# An antibody Fv against the repressor BluR

The starting design is an antibody Fv with both its heavy chain (HC) and light chain (LC) set against a largely helical surface of the HTH-type transcriptional repressor BluR.

Target sequence: MSGGERPRKSEQAFRTIGEVAEELGVAPHVLRFWETRFPQLRPLKRSGGRRYYRPEDVQLLREIRTLLYEEGFTIEGAKKHLKERRALARTEAAPAPDAASPHRQALLEEARRLRGLAAELRALLAAH

Starting design: VH: EVTLKESGPALVKPTQTLTLTCTFSGFSFSTERVSIGWIRQPPGKALEWLANIFSFDVIRYNPSLKNRLTISKDTSKNQVVLTMTNMDPVDTATYYCARHDPLGFAVWGQGTMVTVSS VL: DIQMTQSPSSLSASVGDRVTITCLASEDIEGVLAWYQQKPGKAPKLLIYAADHLESGVPSRFSGSGSGTDYTLTISSLQPEDFATYYCQQTYSPPFTFGGGTKVEIK

Co-folded model of the target and the binder:
Amino acid sequence: MSGGERPRKSEQAFRTIGEVAEELGVAPHVLRFWETRFPQLRPLKRSGGRRYYRPEDVQLLREIRTLLYEEGFTIEGAKKHLKERRALARTEAAPAPDAASPHRQALLEEARRLRGLAAELRALLAAH
Amino acid sequence: EVTLKESGPALVKPTQTLTLTCTFSGFSFSTERVSIGWIRQPPGKALEWLANIFSFDVIRYNPSLKNRLTISKDTSKNQVVLTMTNMDPVDTATYYCARHDPLGFAVWGQGTMVTVSS
Amino acid sequence: DIQMTQSPSSLSASVGDRVTITCLASEDIEGVLAWYQQKPGKAPKLLIYAADHLESGVPSRFSGSGSGTDYTLTISSLQPEDFATYYCQQTYSPPFTFGGGTKVEIK
């Protein structure tokens, strides 16, 4: 280290495919395969062919790993789960009246929890 | 280094229940990374998938055998147990446990031969 | 259930030959296809996953290709140690079915 200079926060917000592969414990080829299967992933491609992931893509990749490796989803089930969750999130994005912030946050959180449970049950039934 | 080893009886009489144990090291269900599957192979025949158990206790069985199979885990011992009821001579096979990744089975035990005969 | 039809069931080839084994899925499995090598008395060994990616330590003479329902394992220059039975498997949808196997004999 030649001293003094540190990466800016915006540079640390983006991750290379190698960094994400190390974090998730999967090979880079597995991440590239997921890009072909999960259209919600939108990697940035730079000159020289390097891939970068935005913070929201990294979070989505963490979720995909959990669905596939820990929660027993197949690729097909995980695709349906994420598609349904995206549709529900769009419905919840509709403007709300001037409700108190803590109350509104509690209702949105509960709605997300119930939606997640329903999607998990549906994917479980589809995997059988 | 991940290793798996199957154990259980080599000989079972028809109608008896088979219990097989897969003991593994180099990972733990508490790390929540992988699942364990069971696959069998009758002598000279193709491989047949039997069951999987995942870190969050999600279980999948081969539908053709689901009424005969039970899979469970003991996380404190790093073990997975497969039970198969009402054994028949056609169930004679080598039984493998293997670590499942969503894209395939990367690490296999050596297998244990189970013969079902009177 | 997704049936996996593997062909040929057996073949004989000479050292140095190019060998091609095919695997046909009864429905689209989106590239979620693995190939295994099994030598007599041994457990299967993963060769290829995601249809076309070599597992670590697998010689580069092995390659996989395909998409949708049609998949191929190729050995570009057969070696004596490649005497084995080869299996495809889909893990796209349970039950995770295998092909019937292809026995490769070195002549």

All structures and changes in binding described here are computed predictions, not laboratory measurements. Numbering runs sequentially along each chain and follows no antibody scheme. Binder residues carry an HC or LC label, and unlabelled residues belong to the target.

The Fv covers a nonpolar patch, with HC Leu103 lying against Val30 and Phe33, and LC Val32 and LC Ala50 also meeting Phe33. HC Pro102 rests on Leu68 and Tyr69, and LC Tyr92 on Ile75 and Glu76. In and beside a target loop, HC Phe56 meets Glu70, HC Phe54 and HC Arg60 engage Gly72, and LC Pro94 and LC Phe96 touch Thr74. LC Glu30 forms salt bridges with Arg37 and Lys79, while LC Asp52 and LC His53 hydrogen-bond to His29. This design is the first running best.

## HC Leu103Val

With HC Leu103Val, predicted binding deteriorates sharply relative to the running best. The leucine in CDR-H3 reaches Val30 and Phe33, whereas the variant cannot be placed reliably on the target. Valine is also nonpolar, but it is shorter and branches nearer the backbone, so it probably fails to span this patch. The leucine stays.

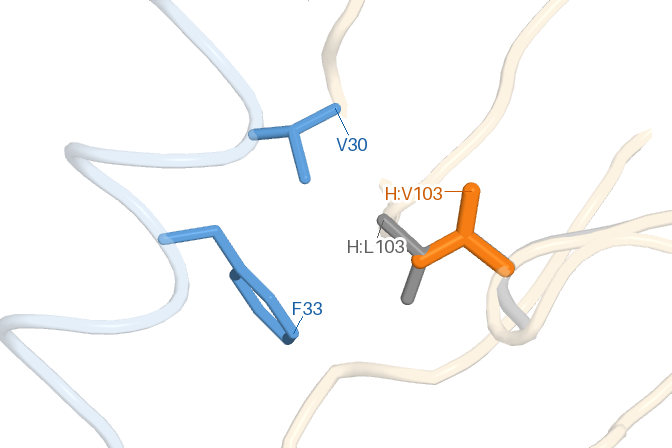
HC Leu103Val overlaid on the earlier pose near Val30 and Phe33, with the old side chain gray, the new one orange and target residues blue. The close-ups each come from a single predicted structure, whose polar contacts are dashed; a bond that most other predictions lack is treated as absent in the text.

## LC Val32Leu/Ala50Gly

In the prediction, LC Val32Leu/Ala50Gly seems to strongly disfavor complex formation. Both original residues, in CDR-L1 and CDR-L2 respectively, lie against Phe33, and no dependable binding geometry emerges once they are replaced. Leucine may crowd the ring, while glycine removes a methyl contact and loosens the backbone. Either could be responsible, and neither is kept.

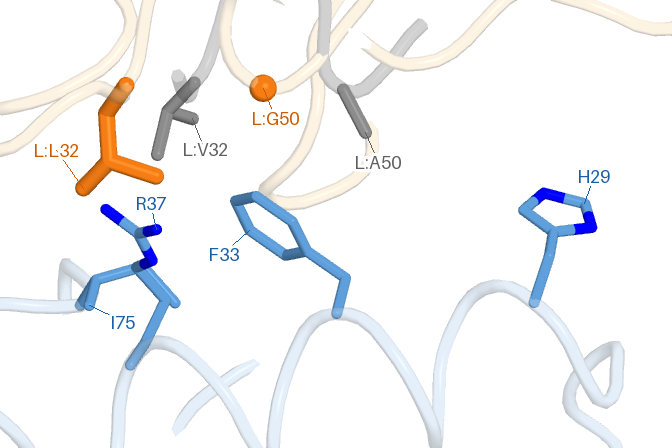
LC Val32Leu/Ala50Gly with target His29, Phe33, Arg37 and Ile75.

## HC Val34Ala/LC Glu30Met

The HC Val34Ala/LC Glu30Met design is predicted to bind far less tightly than the running best. HC Val34 in CDR-H1 has no lasting target contact, but LC Glu30 in CDR-L1 pairs with the positive charges of Arg37 and Lys79. Neutral methionine cannot make those salt bridges, which is a plausible cause. The variant's placement is uncertain, however, and the alanine could act indirectly on loop shape. Both replacements are dropped.

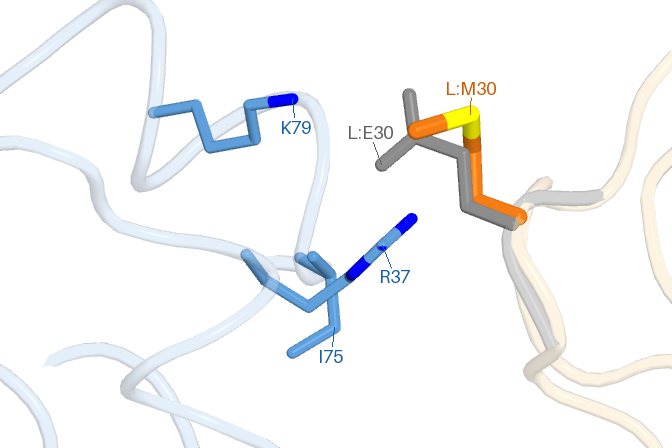
LC Glu30Met overlaid on the earlier pose beside Arg37, Ile75 and Lys79.

## HC Arg33Thr

The HC Arg33Thr replacement seems to hurt modelled binding. This CDR-H1 arginine only grazes Arg65, Tyr69 and Glu70, and the threonine design gives no trustworthy arrangement for comparison. Such faint contacts explain little, although a long, positive side chain may offer a useful attraction to Glu70. The arginine is retained.

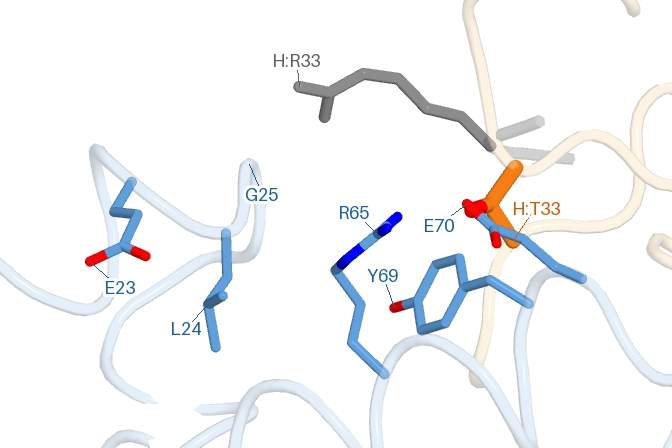
HC Arg33Thr overlaid on the earlier pose, with target residues including Arg65, Tyr69 and Glu70.

## LC Gly31Val

Carrying LC Gly31Val, the binder is expected to underperform the running best by a wide margin. The CDR-L1 glycine merely brushes Phe33, but it lies between LC Glu30 and LC Val32, which both engage the target. The variant has no well-defined position on BluR. A branched side chain may lack room here or force a different backbone shape, and the glycine stays.

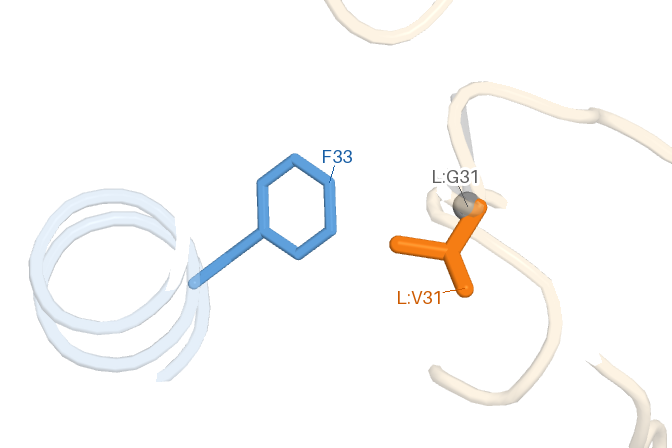
LC Gly31Val overlaid on the earlier pose next to Phe33.

## HC Ile59Lys

HC Ile59Lys leaves the Fv about as good a binder, by prediction. Neither side chain at this CDR-H2 position holds a steady contact with the target. Elsewhere, HC Asp101 comes to rest against Tyr69, without evident benefit. The starting design remains the running best.

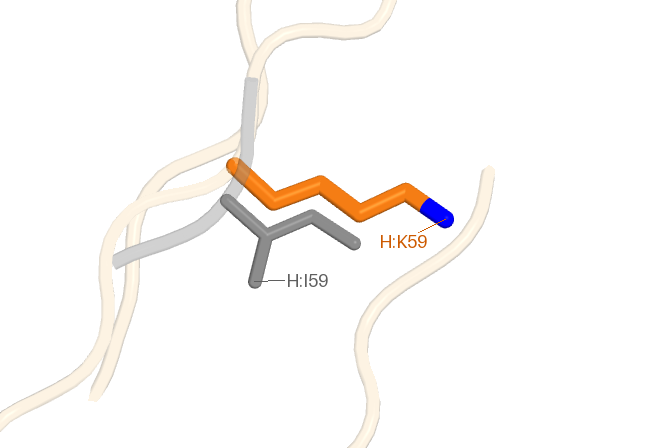
HC Ile59Lys, with no target residue near enough to be drawn.

## HC Pro102Met/LC Ala50Tyr

With HC Pro102Met/LC Ala50Tyr, computed binding deteriorates greatly. The CDR-H3 proline originally fits against Leu68 and Tyr69, and the CDR-L2 alanine against Phe33. The new contacts cannot be assigned with confidence. Methionine gives up the rigidity of proline, and tyrosine may be too large for a space occupied by a methyl group, but their effects cannot be separated. Neither is carried forward.

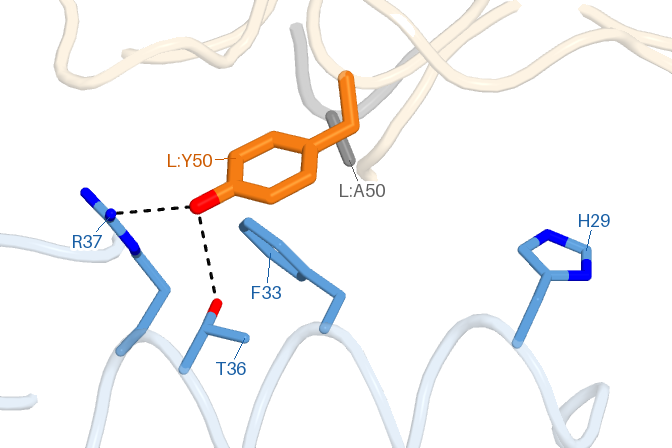
LC Ala50Tyr with target His29, Phe33, Thr36 and Arg37.

## LC Tyr92Lys

Relative to the running best, LC Tyr92Lys is predicted to heavily disfavor complex formation. The CDR-L3 tyrosine lies across Ile75 and Glu76, while the lysine design finds no convincing fit. Although lysine could in principle pair with Glu76, the broad surface of the ring appears to matter more. The tyrosine is kept.

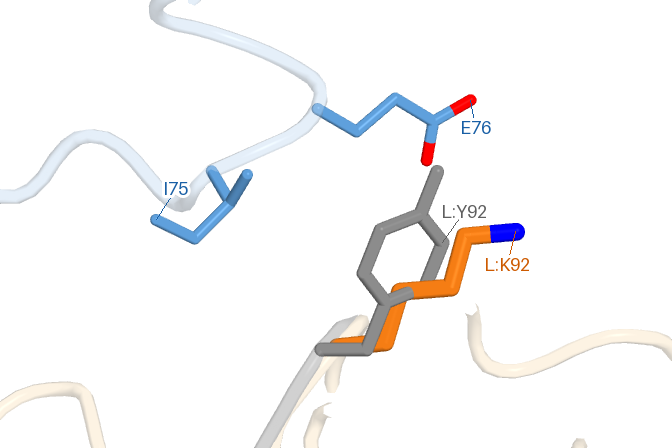
LC Tyr92Lys overlaid on the earlier pose by Ile75 and Glu76.

## HC Phe56Tyr/LC Phe96His

The HC Phe56Tyr/LC Phe96His design is predicted to bind far more tightly than the running best. In CDR-H2, tyrosine lies against Glu70 as phenylalanine did. In CDR-L3, histidine only skims Thr74, where phenylalanine made a fuller contact.

Both replacements keep a ring and add polarity, which may suit these polar neighbors. The contacts alone do not explain so large a gain, and neither replacement can be credited separately. The pair is carried forward as the new running best.

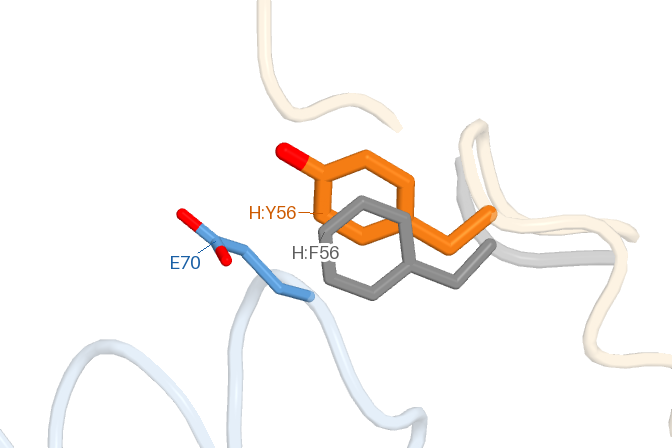
HC Phe56Tyr beside Glu70, with the earlier binder overlaid on this design's pose.

## HC Ile59Lys on the HC Tyr56/LC His96 background

This time, HC Ile59Lys seems to help predicted binding. The position still has no persistent target contact, although nearby HC Phe54 now meets Glu70. The effect may be indirect, through loop positioning or overall charge, and it appears to depend on context, since the same replacement is neutral in the starting design. The lysine joins the running best.

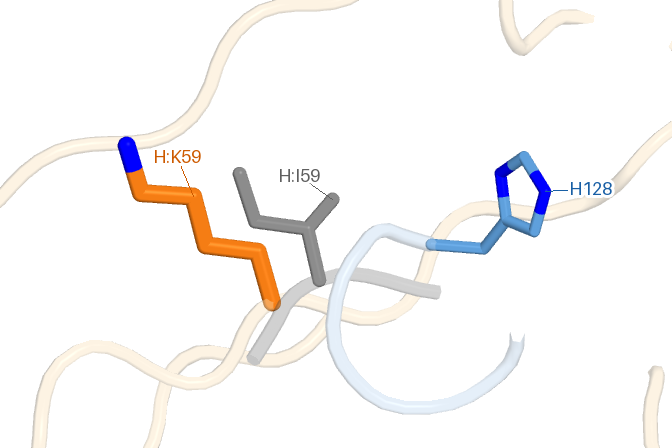
HC Ile59Lys with target His128.

## LC Asp52Gln

The binder carrying LC Asp52Gln roughly matches the running best in modelled binding. By now the CDR-L2 aspartate has only a marginal contact with His29, and glutamine makes no consistent one. The framework residue LC Tyr49 meanwhile settles against His29 and hydrogen-bonds to it, perhaps offsetting any small loss. The replacement is not adopted.

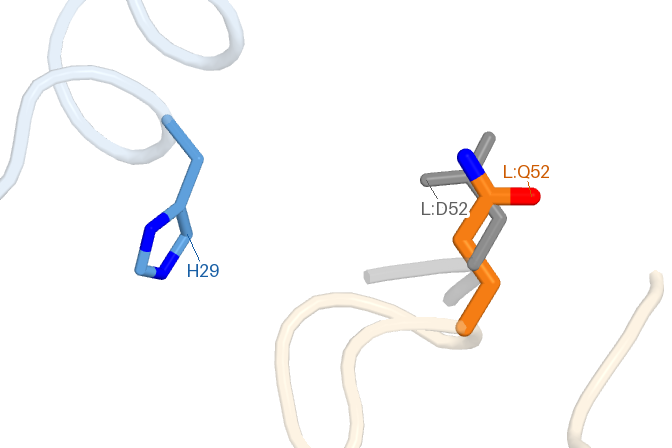
LC Asp52Gln with target His29.

## HC Tyr56Arg/Lys59His

HC Tyr56Arg/Lys59His leaves the Fv a weaker binder in the prediction. Where tyrosine simply rests on Glu70, arginine lies against both Glu70 and Glu71, forms salt bridges with them, and shares a backbone hydrogen bond with Glu70. HC Arg33 also gains a backbone hydrogen bond to Arg65. The histidine, like the lysine before it, has no stable target contact.

These added interactions do not account for the decline. Stripping water from the charged groups may cost more than the salt bridges return, or the loss of the ring or the lysine may matter. Both replacements are set aside.

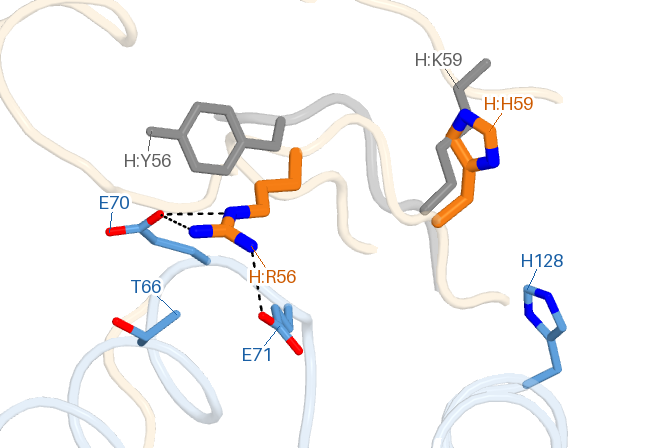
HC Tyr56Arg/Lys59His with target Thr66, Glu70, Glu71 and His128.

## LC Pro94Tyr

With LC Pro94Tyr, predicted binding improves on the running best. The tyrosine in CDR-L3 preserves the proline's contact with Thr74 and adds a hydrogen bond to the backbone of Gly72. Next door, LC Ser93 exchanges its hydrogen bond to Glu76 for a packing contact. Glycine leaves the target loop's backbone accessible, and a ring tipped with a hydroxyl probably helps by reaching it. The replacement is carried forward.

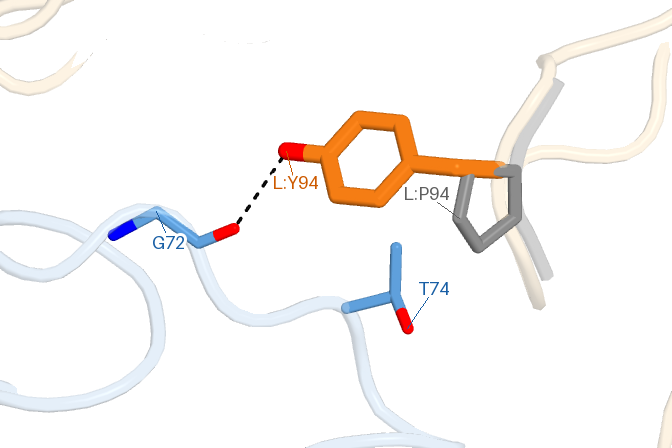
LC Pro94Tyr near Gly72 and Thr74, with the earlier binder overlaid on this design's pose.

## LC Glu30Asn/Val32Phe

As modelled, LC Glu30Asn/Val32Phe seems to strongly disfavor complex formation. In CDR-L1, asparagine keeps the backbone hydrogen bond to Arg37 and hydrogen-bonds to Lys79, but loses the glutamate's salt bridges and packing with both. Phenylalanine retains the valine's contacts with Phe33 and Ile75 and extends to Arg37.

Elsewhere, HC Arg60 no longer packs against Gly72, and LC His53 loses its hydrogen bond to His29. Lost charge pairing, a shift caused by the bulkier ring, or both could be responsible. The running best is unchanged.

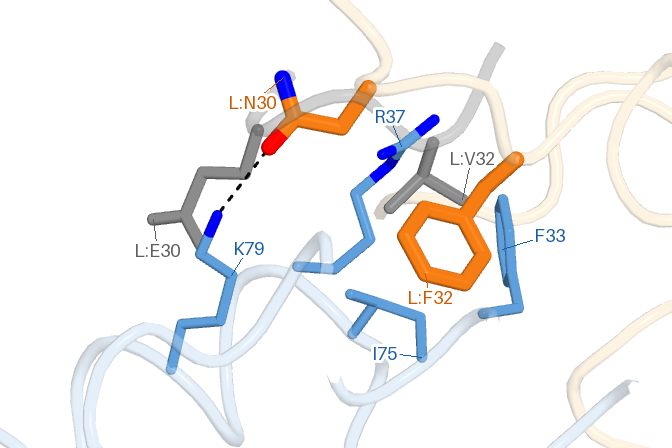
LC Glu30Asn/Val32Phe with target Phe33, Arg37, Ile75 and Lys79.

## The resulting design

The best design overall carries HC Phe56Tyr/Ile59Lys and LC Pro94Tyr/Phe96His. It is predicted to bind far better than the start, and its interface is modelled with confidence.

Final sequence: VH: EVTLKESGPALVKPTQTLTLTCTFSGFSFSTERVSIGWIRQPPGKALEWLANIFSYDVKRYNPSLKNRLTISKDTSKNQVVLTMTNMDPVDTATYYCARHDPLGFAVWGQGTMVTVSS VL: DIQMTQSPSSLSASVGDRVTITCLASEDIEGVLAWYQQKPGKAPKLLIYAADHLESGVPSRFSGSGSGTDYTLTISSLQPEDFATYYCQQTYSYPHTFGGGTKVEIK

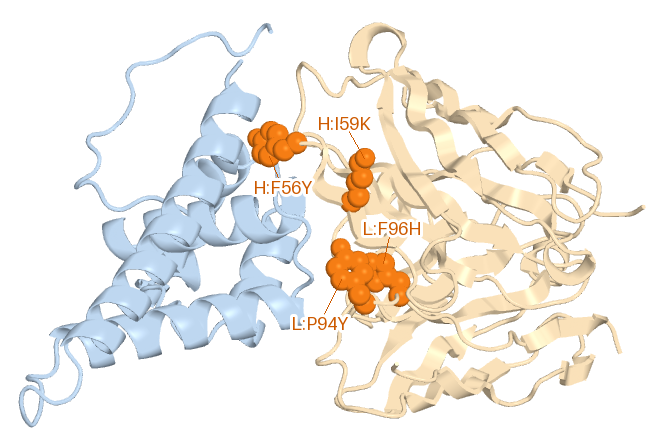
The whole final complex, with the target pale blue, the binder pale orange and side chains that differ from the start as orange spheres.

## What BluR wants from a binder

Around Val30 and Phe33, the predictions favor closely fitted nonpolar residues, with the reach of leucine at HC 103 and a glycine at LC 31. They also support keeping LC Val32 and LC Ala50 on Phe33, HC Pro102 on Leu68 and Tyr69, and the acidic LC Glu30 facing Arg37 and Lys79, although that evidence comes only from paired replacements.

From Glu70 to Glu76, they favor rings with polar groups: LC Tyr92 over Ile75 and Glu76, LC Tyr94 reaching the Gly72 backbone, and HC Tyr56 together with LC His96. Arginine is preferred to threonine at HC 33, where it forms a salt bridge with Glu70 in the final design. Lysine at HC 59 helps in the HC Tyr56/LC His96 background, apparently indirectly.

The predictions argue against shortening or enlarging the side chains around Phe33, neutralizing LC Glu30, or trading an interface tyrosine for a positive charge merely because a glutamate lies nearby.